Student: The target is an inositol monophosphatase family protein: MVYDPNHRELFHALRSHGAWLNDAPIRPHPATTVKEGVMGVGTSHRVTPADFLPFLQALLSDGGMFIRNGSGALMSAWAAAGRLIGYYEPHMNPWDALPGLVLMREAGGVSNDFLAQEGIQRGNPLLLASQTLYPQLKKMIPQPLH

The starting minibinder is: SRRYRAEETPDGKINIYAVADNSILGAFKDRAEARFQLELAKEVAGDDEALNEIIRALEEALRQ

Predicted starting complex, target first:
Amino acid sequence: MVYDPNHRELFHALRSHGAWLNDAPIRPHPATTVKEGVMGVGTSHRVTPADFLPFLQALLSDGGMFIRNGSGALMSAWAAAGRLIGYYEPHMNPWDALPGLVLMREAGGVSNDFLAQEGIQRGNPLLLASQTLYPQLKKMIPQPLH
Amino acid sequence: SRRYRAEETPDGKINIYAVADNSILGAFKDRAEARFQLELAKEVAGDDEALNEIIRALEEALRQ
Repeated sequence: MVYDPNHRELFHALRSHGAWLNDAPIRPHPATTVKEGVMGVGTSHRVTPADFLPFLQALLSDGGMFIRNGSGALMSAWAAAGRLIGYYEPHMNPWDALPGLVLMREAGGVSNDFLAQEGIQRGNPLLLASQTLYPQLKKMIPQPLH
Repeated sequence: SRRYRAEETPDGKINIYAVADNSILGAFKDRAEARFQLELAKEVAGDDEALNEIIRALEEALRQ
């Protein structure tokens, strides 16, 4: 589903069969606060500072940290695997978002309703996290998130 | 169907178009990527009308 050839890592999932890294089951990060890990973030030319900077400010103010590696699909898989506490991108093409939506759902995490508001036509924000962290992270997001 | 269509381009990409204005909603580098995305779309579509229409358009374009 998502393959990282640099590390020979295959992230895969099917409905009701869970999420996997190679042969091992994966789950979201067990953190109960944002201080306990690193948040993945993505941005592009379609993202304005107003959509993004308030999230980083809130995250850092709560003691969190973030990374950006340039691959939304891979960072989404890392969030589903519990390597990151979550993933946020203010606007994603649907085709970049679909792998993370499936992986996170099958890993037992939560996503926003990416398809809402014509998401498949226009793209939408993406927020992926554990059930515990999702409400905390959602509060930091400066744009509508369904 | 009528809102969306998909086709293979001469250079081997698979594109999804909005019929109304021919804007590109998705571009996949080959049939393998398009099949991969089709299976993901089926996993998340539920009752979403637009995505189910896109799924049918992709299935038609990828049929033999």

Tutor: All structures and binding effects here come from computation rather than measurement.

Student: What does F36→Y/E43→M do to the binder? F36 touches target M1, while E43 contacts target R15 and V102 and forms a salt bridge with R105.

Tutor: The modelled interface holds about level, and the parent sequence stays. Y36 hydrogen-bonds to the target's M1 backbone and touches P99, while M43 loses the salt bridge. Gain and loss may cancel.

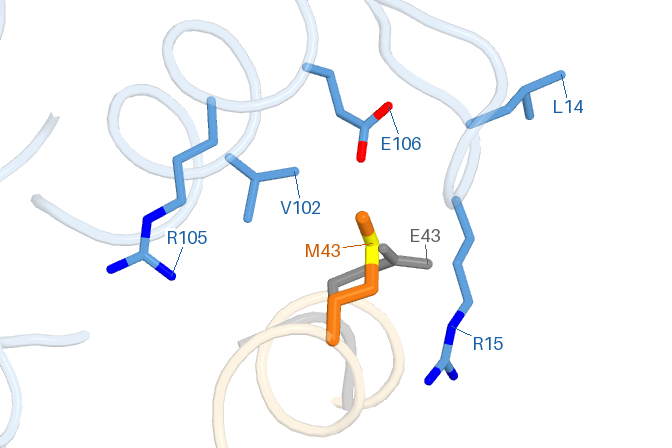
Binder E43→M near target R15, V102 and R105, with the old side chain gray, the new orange and target residues blue. Each close-up shows one of several predicted models, with close polar atoms joined by dashes; the discussion ignores those that don't recur across predictions.

Student: And I16→E/F28→I? Both original residues lie against target W95.

Tutor: The modelled interface deteriorates sharply, and no reliable pose emerges. Adding charge and removing an aromatic ring may spoil the tryptophan's nonpolar surroundings.

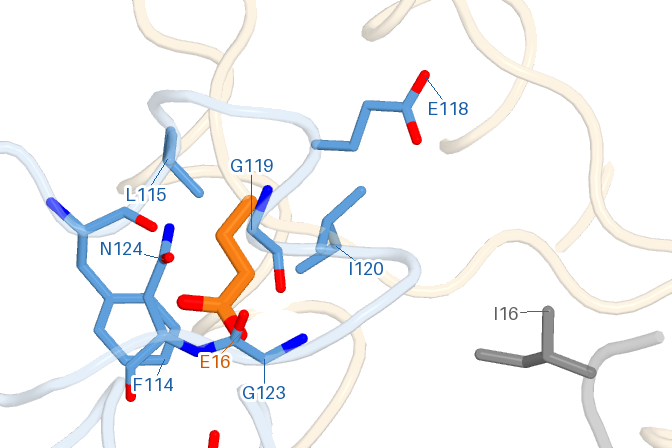
I16→E overlaid on the parent pose, near target M92, F114 and I120.

Student: What about Y4→L/F28→D? Y4 hydrogen-bonds to target Q121, and F28 meets target W95.

Tutor: Again the modelled interface deteriorates greatly, with the binder's placement uncertain. Leucine cannot make that side-chain bond and aspartate suits aromatic packing poorly, so either could contribute.

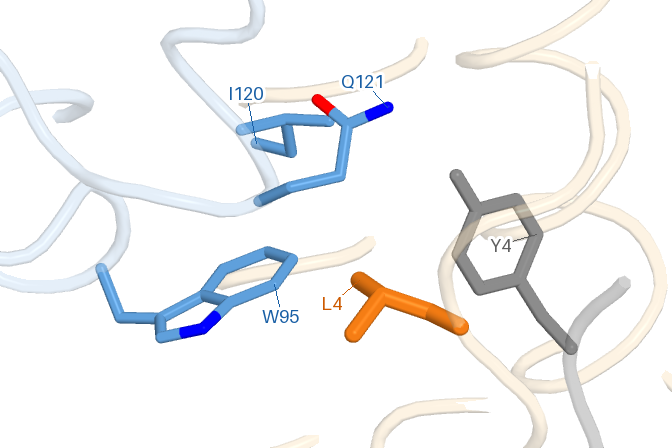
Y4→L overlaid on the parent pose, near target W95, I120 and Q121.

Student: L25's backbone hydrogen-bonds to target W95, and D48 touches target L115. How does L25→P/D48→N fare?

Tutor: The modelled interface deteriorates. P25 keeps the bond, but N48 only grazes target L115, which binder V44 now contacts. Proline may also strain its strand.

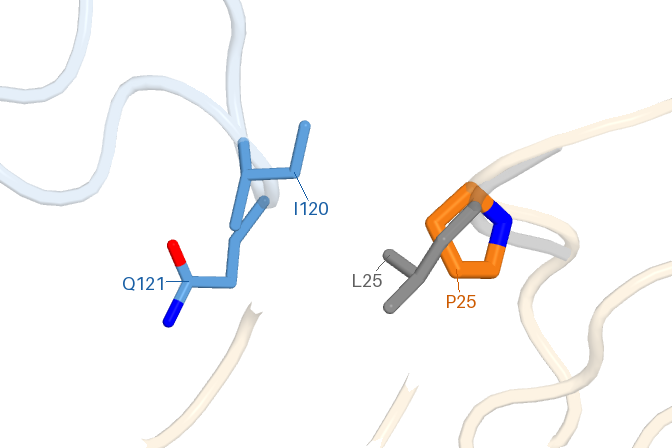
L25→P beside target I120 and Q121.

Student: What about E43→Y/L51→V, at the salt bridge and a leucine touching target L115 and I120?

Tutor: A large deterioration of the modelled interface follows. Y43 hydrogen-bonds to target E106, V51 keeps both partners, and binder V44 replaces D48 against target L115. The missing salt bridge or valine's shorter reach may matter.

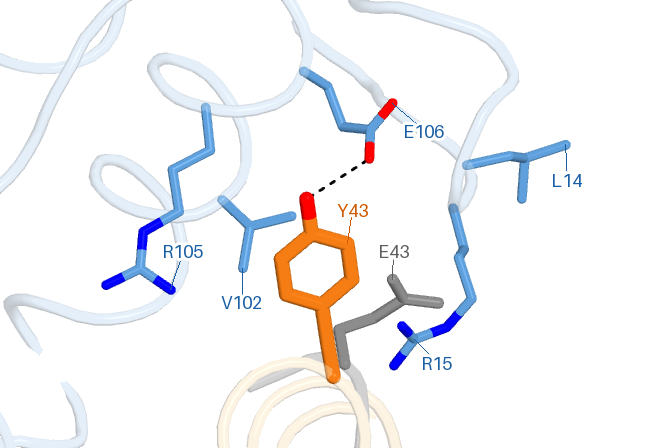
E43→Y among target R15, R105 and E106.

Student: L40 rests on target M1, L98, P99 and V102, and E43 pairs with target R105. What comes of L40→E/E43→L?

Tutor: The modelled interface deteriorates severely, leaving no dependable pose. Leucine cannot form a salt bridge, and glutamate may fit poorly at 40.

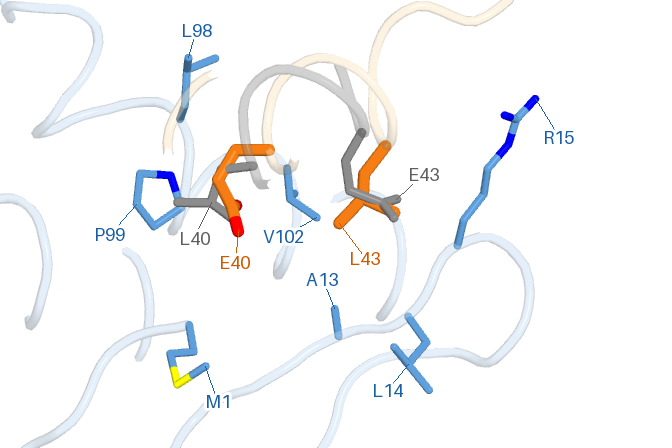
L40→E/E43→L near target M1, R15, L98 and V102.

Student: And F28→Y/F36→M, where the rings touch target W95 and M1, respectively?

Tutor: Though the substitutions look mild, the modelled interface deteriorates greatly. Without a trustworthy pose, contacts cannot explain why.

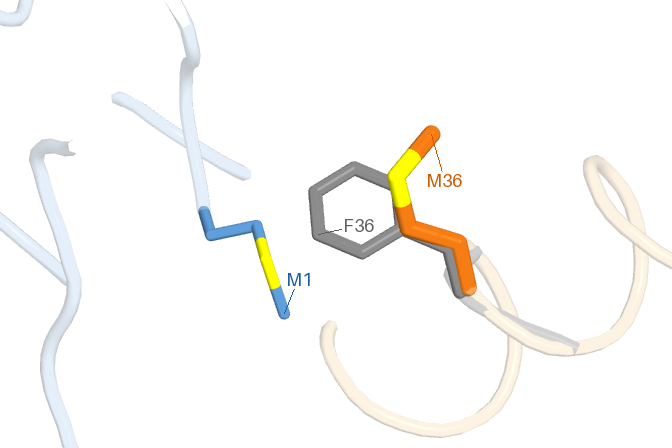
F36→M beside target M1.

Student: How about F36→W/I54→K? F36 meets target M1, and I54 meets target I120.

Tutor: The modelled interface deteriorates, and the binder sits differently. W36 lies against target R68, and K54 hydrogen-bonds to the target's G63 backbone. Added bulk or charge may disfavor the original arrangement.

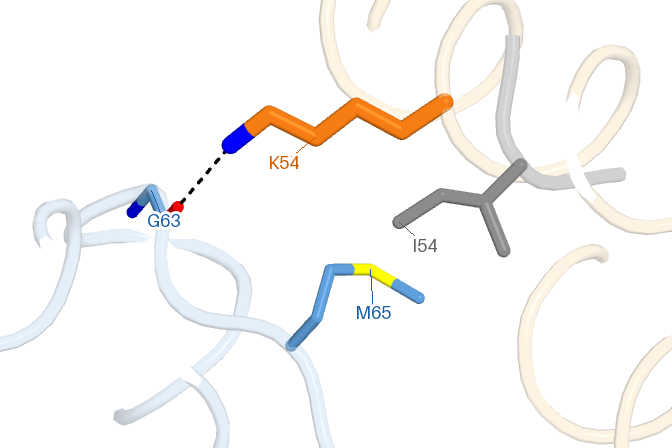
I54→K near target G63 and M65, with the parent overlaid on the variant's pose.

Student: What does L25→Q/A45→E do? L25 has its backbone bond to target W95, while A45 grazes target L115.

Tutor: It makes the modelled interface deteriorate steeply, with no convincing placement. Glutamine could keep a backbone bond, so lost nonpolar character or the added charge may be responsible.

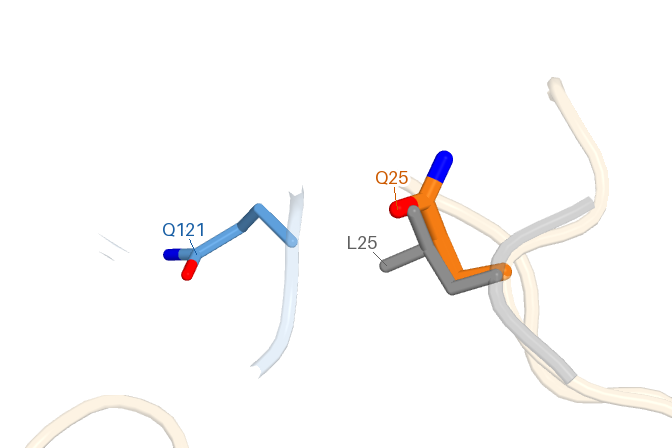
L25→Q beside target Q121.

Student: Q37 touches target W95 and hydrogen-bonds to its backbone, while K42 hardly reaches target R15. What about Q37→Y/K42→R?

Tutor: The modelled interface deteriorates heavily, and the pose is unresolved. A rigid ring may crowd target W95, though its effect isn't isolated.

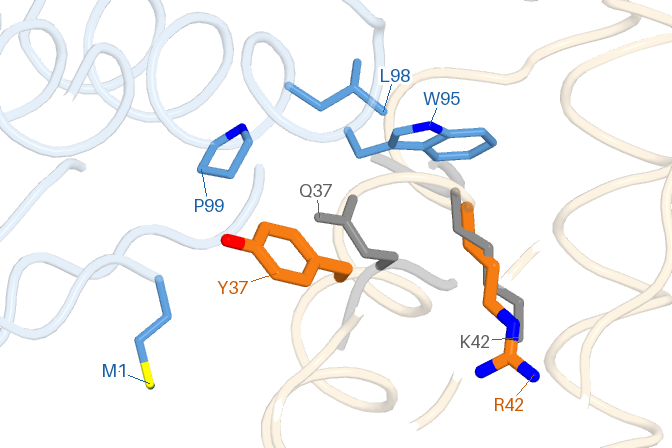
Q37→Y/K42→R with target W95, L98 and P99.

Student: And L25→E/E43→D, at the backbone bond to target W95 and the bridge to target R105?

Tutor: Here too the modelled interface deteriorates greatly, without a reliable pose. Aspartate keeps the charge but may fall short of the arginine, and position 25 may dislike an acid.

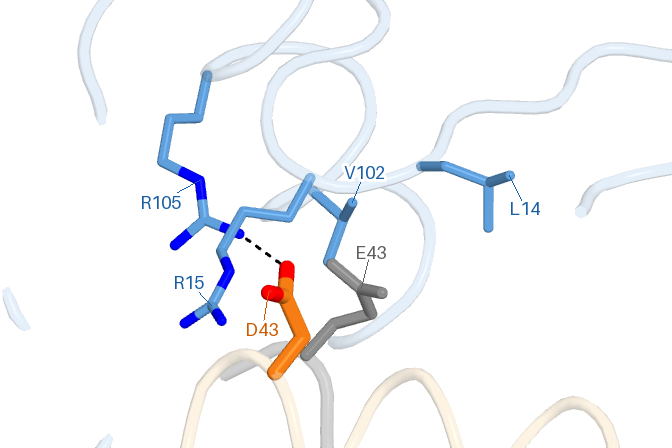
E43→D near target R15, V102 and R105.

Student: What happens with K42→R/E43→M? K42 skims target R15, whereas E43 bonds to its backbone and pairs with target R105.

Tutor: The modelled interface deteriorates. R42 remains peripheral, and M43 nestles against target L14, R15 and V102 without polar bonds. This suggests that F36→Y offset a cost earlier, although K42→R could carry its own.

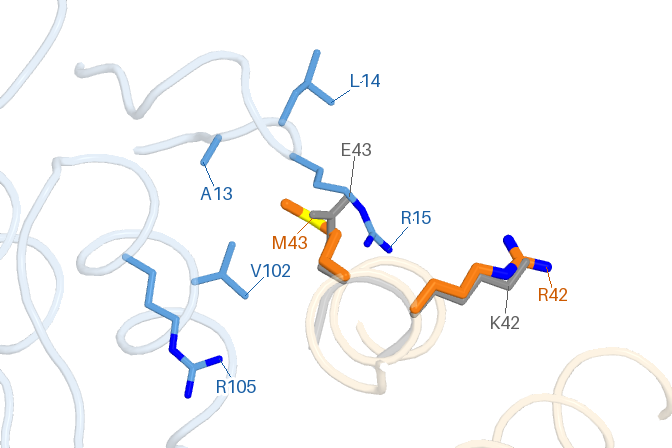
K42→R/E43→M near target L14, R15 and R105.

Student: How does F36→L/A45→G fare, given F36's contact with target M1 and A45's faint one with target L115?

Tutor: This variant's modelled interface deteriorates. L36 has no steady partner, and despite gains elsewhere, binder L40 and L51 lose target V102 and L115, respectively. A smaller side chain or a looser loop may shift the packing.

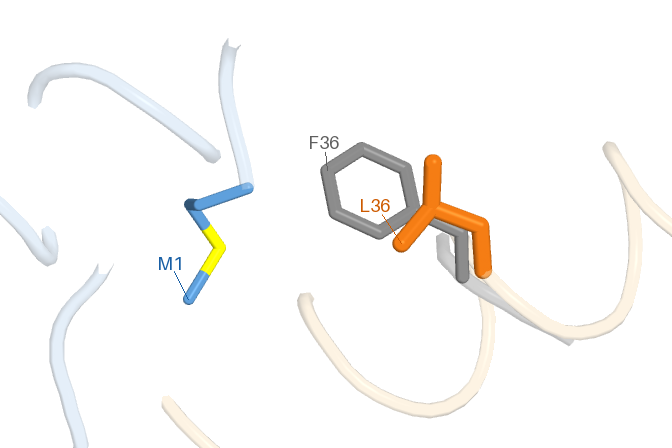
F36→L beside target M1.

Student: What about Q37→M/L40→D? Q37 bonds to the target's W95 backbone, and L40 covers target M1, L98, P99 and V102.

Tutor: The modelled interface improves, and this becomes the parent sequence. M37 spreads across target W95, L98 and P99. D40 hydrogen-bonds to the target's M1 backbone while keeping the other three contacts. Binder V44 gains target L98, and I54 loses target I120. Flexible methionine plausibly suits the nonpolar patch, with short aspartate anchoring its edge, but neither earns the credit alone.

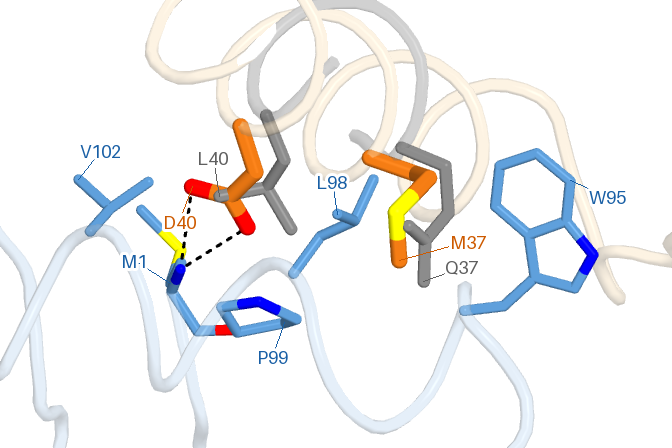
Q37→M/L40→D among target M1, W95, L98 and P99.

Student: From that parent, what does D40→L/E43→M do? D40 bonds to target M1, and E43 now forms salt bridges with target R15 and R105.

Tutor: The modelled interface deteriorates sharply. L40 still touches target L98, P99 and V102, and M43 touches target R15 and V102. Packing alone apparently cannot replace the lost polar bonds.

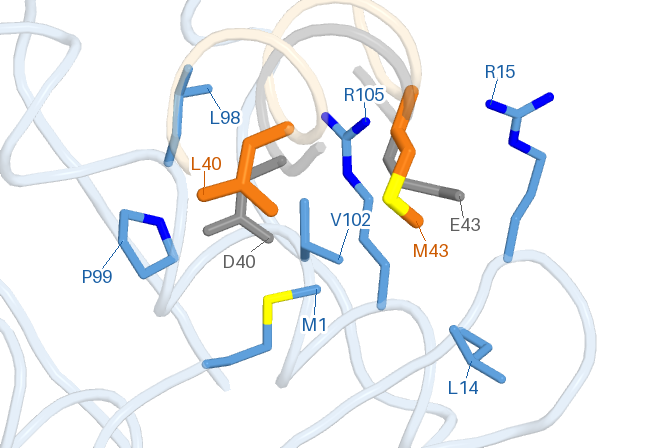
D40→L/E43→M near target M1, R15, V102 and R105.

Student: And D40→A/E43→M, at those same contacts?

Tutor: The deterioration of the modelled interface is again large, now with no credible pose. Removing both acids probably costs the same bonds, and alanine offers little packing in return.

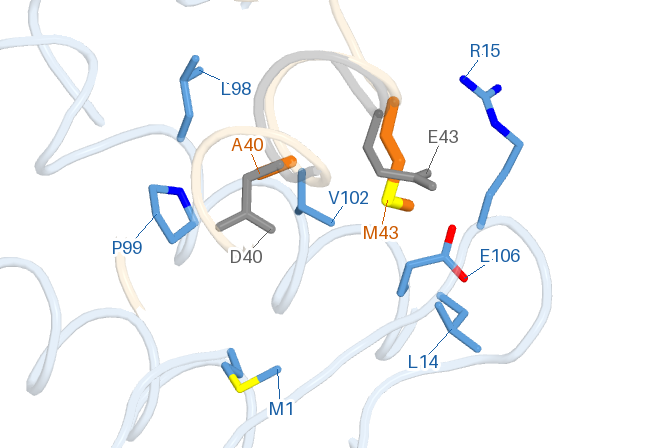
D40→A/E43→M near target M1, R15 and V102.

Student: G26 only brushes target W95, and R35 has no steady target partner. What comes of G26→K/R35→E?

Tutor: With these the modelled interface improves, so both enter the parent sequence. K26 lies against target W95, perhaps using its long hydrocarbon stretch. Binder A50 gains target I120 and L51 gains target L98, while F28 loses target W95 and V44 loses target L98. E35 has no steady partner either, so contacts don't explain any part it plays.

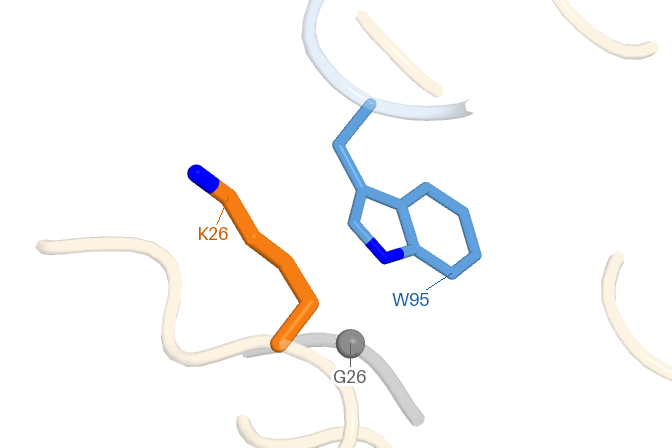
G26→K beside target W95.

Student: What about L25→W/D48→F? L25 makes its backbone bond to target W95, and D48 touches target L115.

Tutor: The modelled interface deteriorates. W25 contacts target P94, W95 and I120 and bonds to the I120 backbone, while F48 keeps target L115. However, the backbone bond to target W95 disappears, as does its packing with binder I16 and I54, and M37 loses target P99. The added bulk may displace more useful contacts than it supplies.

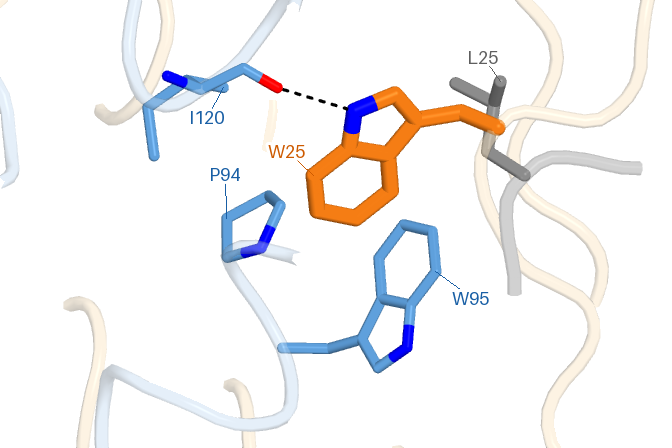
L25→W near target P94, W95 and I120.

Student: Which design comes out best overall?

Tutor: The one carrying G26→K/R35→E/Q37→M/L40→D, whose modelled interface is confidently predicted and improves greatly on the start: SRRYRAEETPDGKINIYAVADNSILKAFKDRAEAEFMLEDAKEVAGDDEALNEIIRALEEALRQ

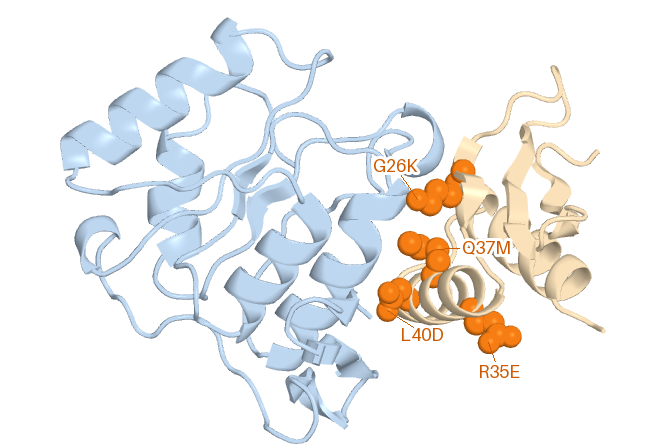
The final complex, with the target pale blue, the binder pale orange and the substituted side chains as orange spheres.

Student: So what does this target want from a binder?

Tutor: The predictions favor nonpolar packing around target W95, supported by well-placed acids. Binder I16, K26, M37 and I54 surround that tryptophan, while L25 bonds to it through the backbone. Along the binder's first helix, the favored combination is an aromatic at 36 against target M1, flexible methionine at 37, aspartate at 40 for the target's M1 backbone, and glutamate at 43 for target R15 and R105. Nonpolar A50 and L51 on the binder's second helix cover target L98, L115 and I120 between them.

The predictions generally disfavor replacing binder E43, especially together with D40. Every variant that replaces L25 or F28 also fares worse, as do those with charge at 16 or 54 or a ring at 37. Because the substitutions come in pairs, these preferences for single positions remain inferences.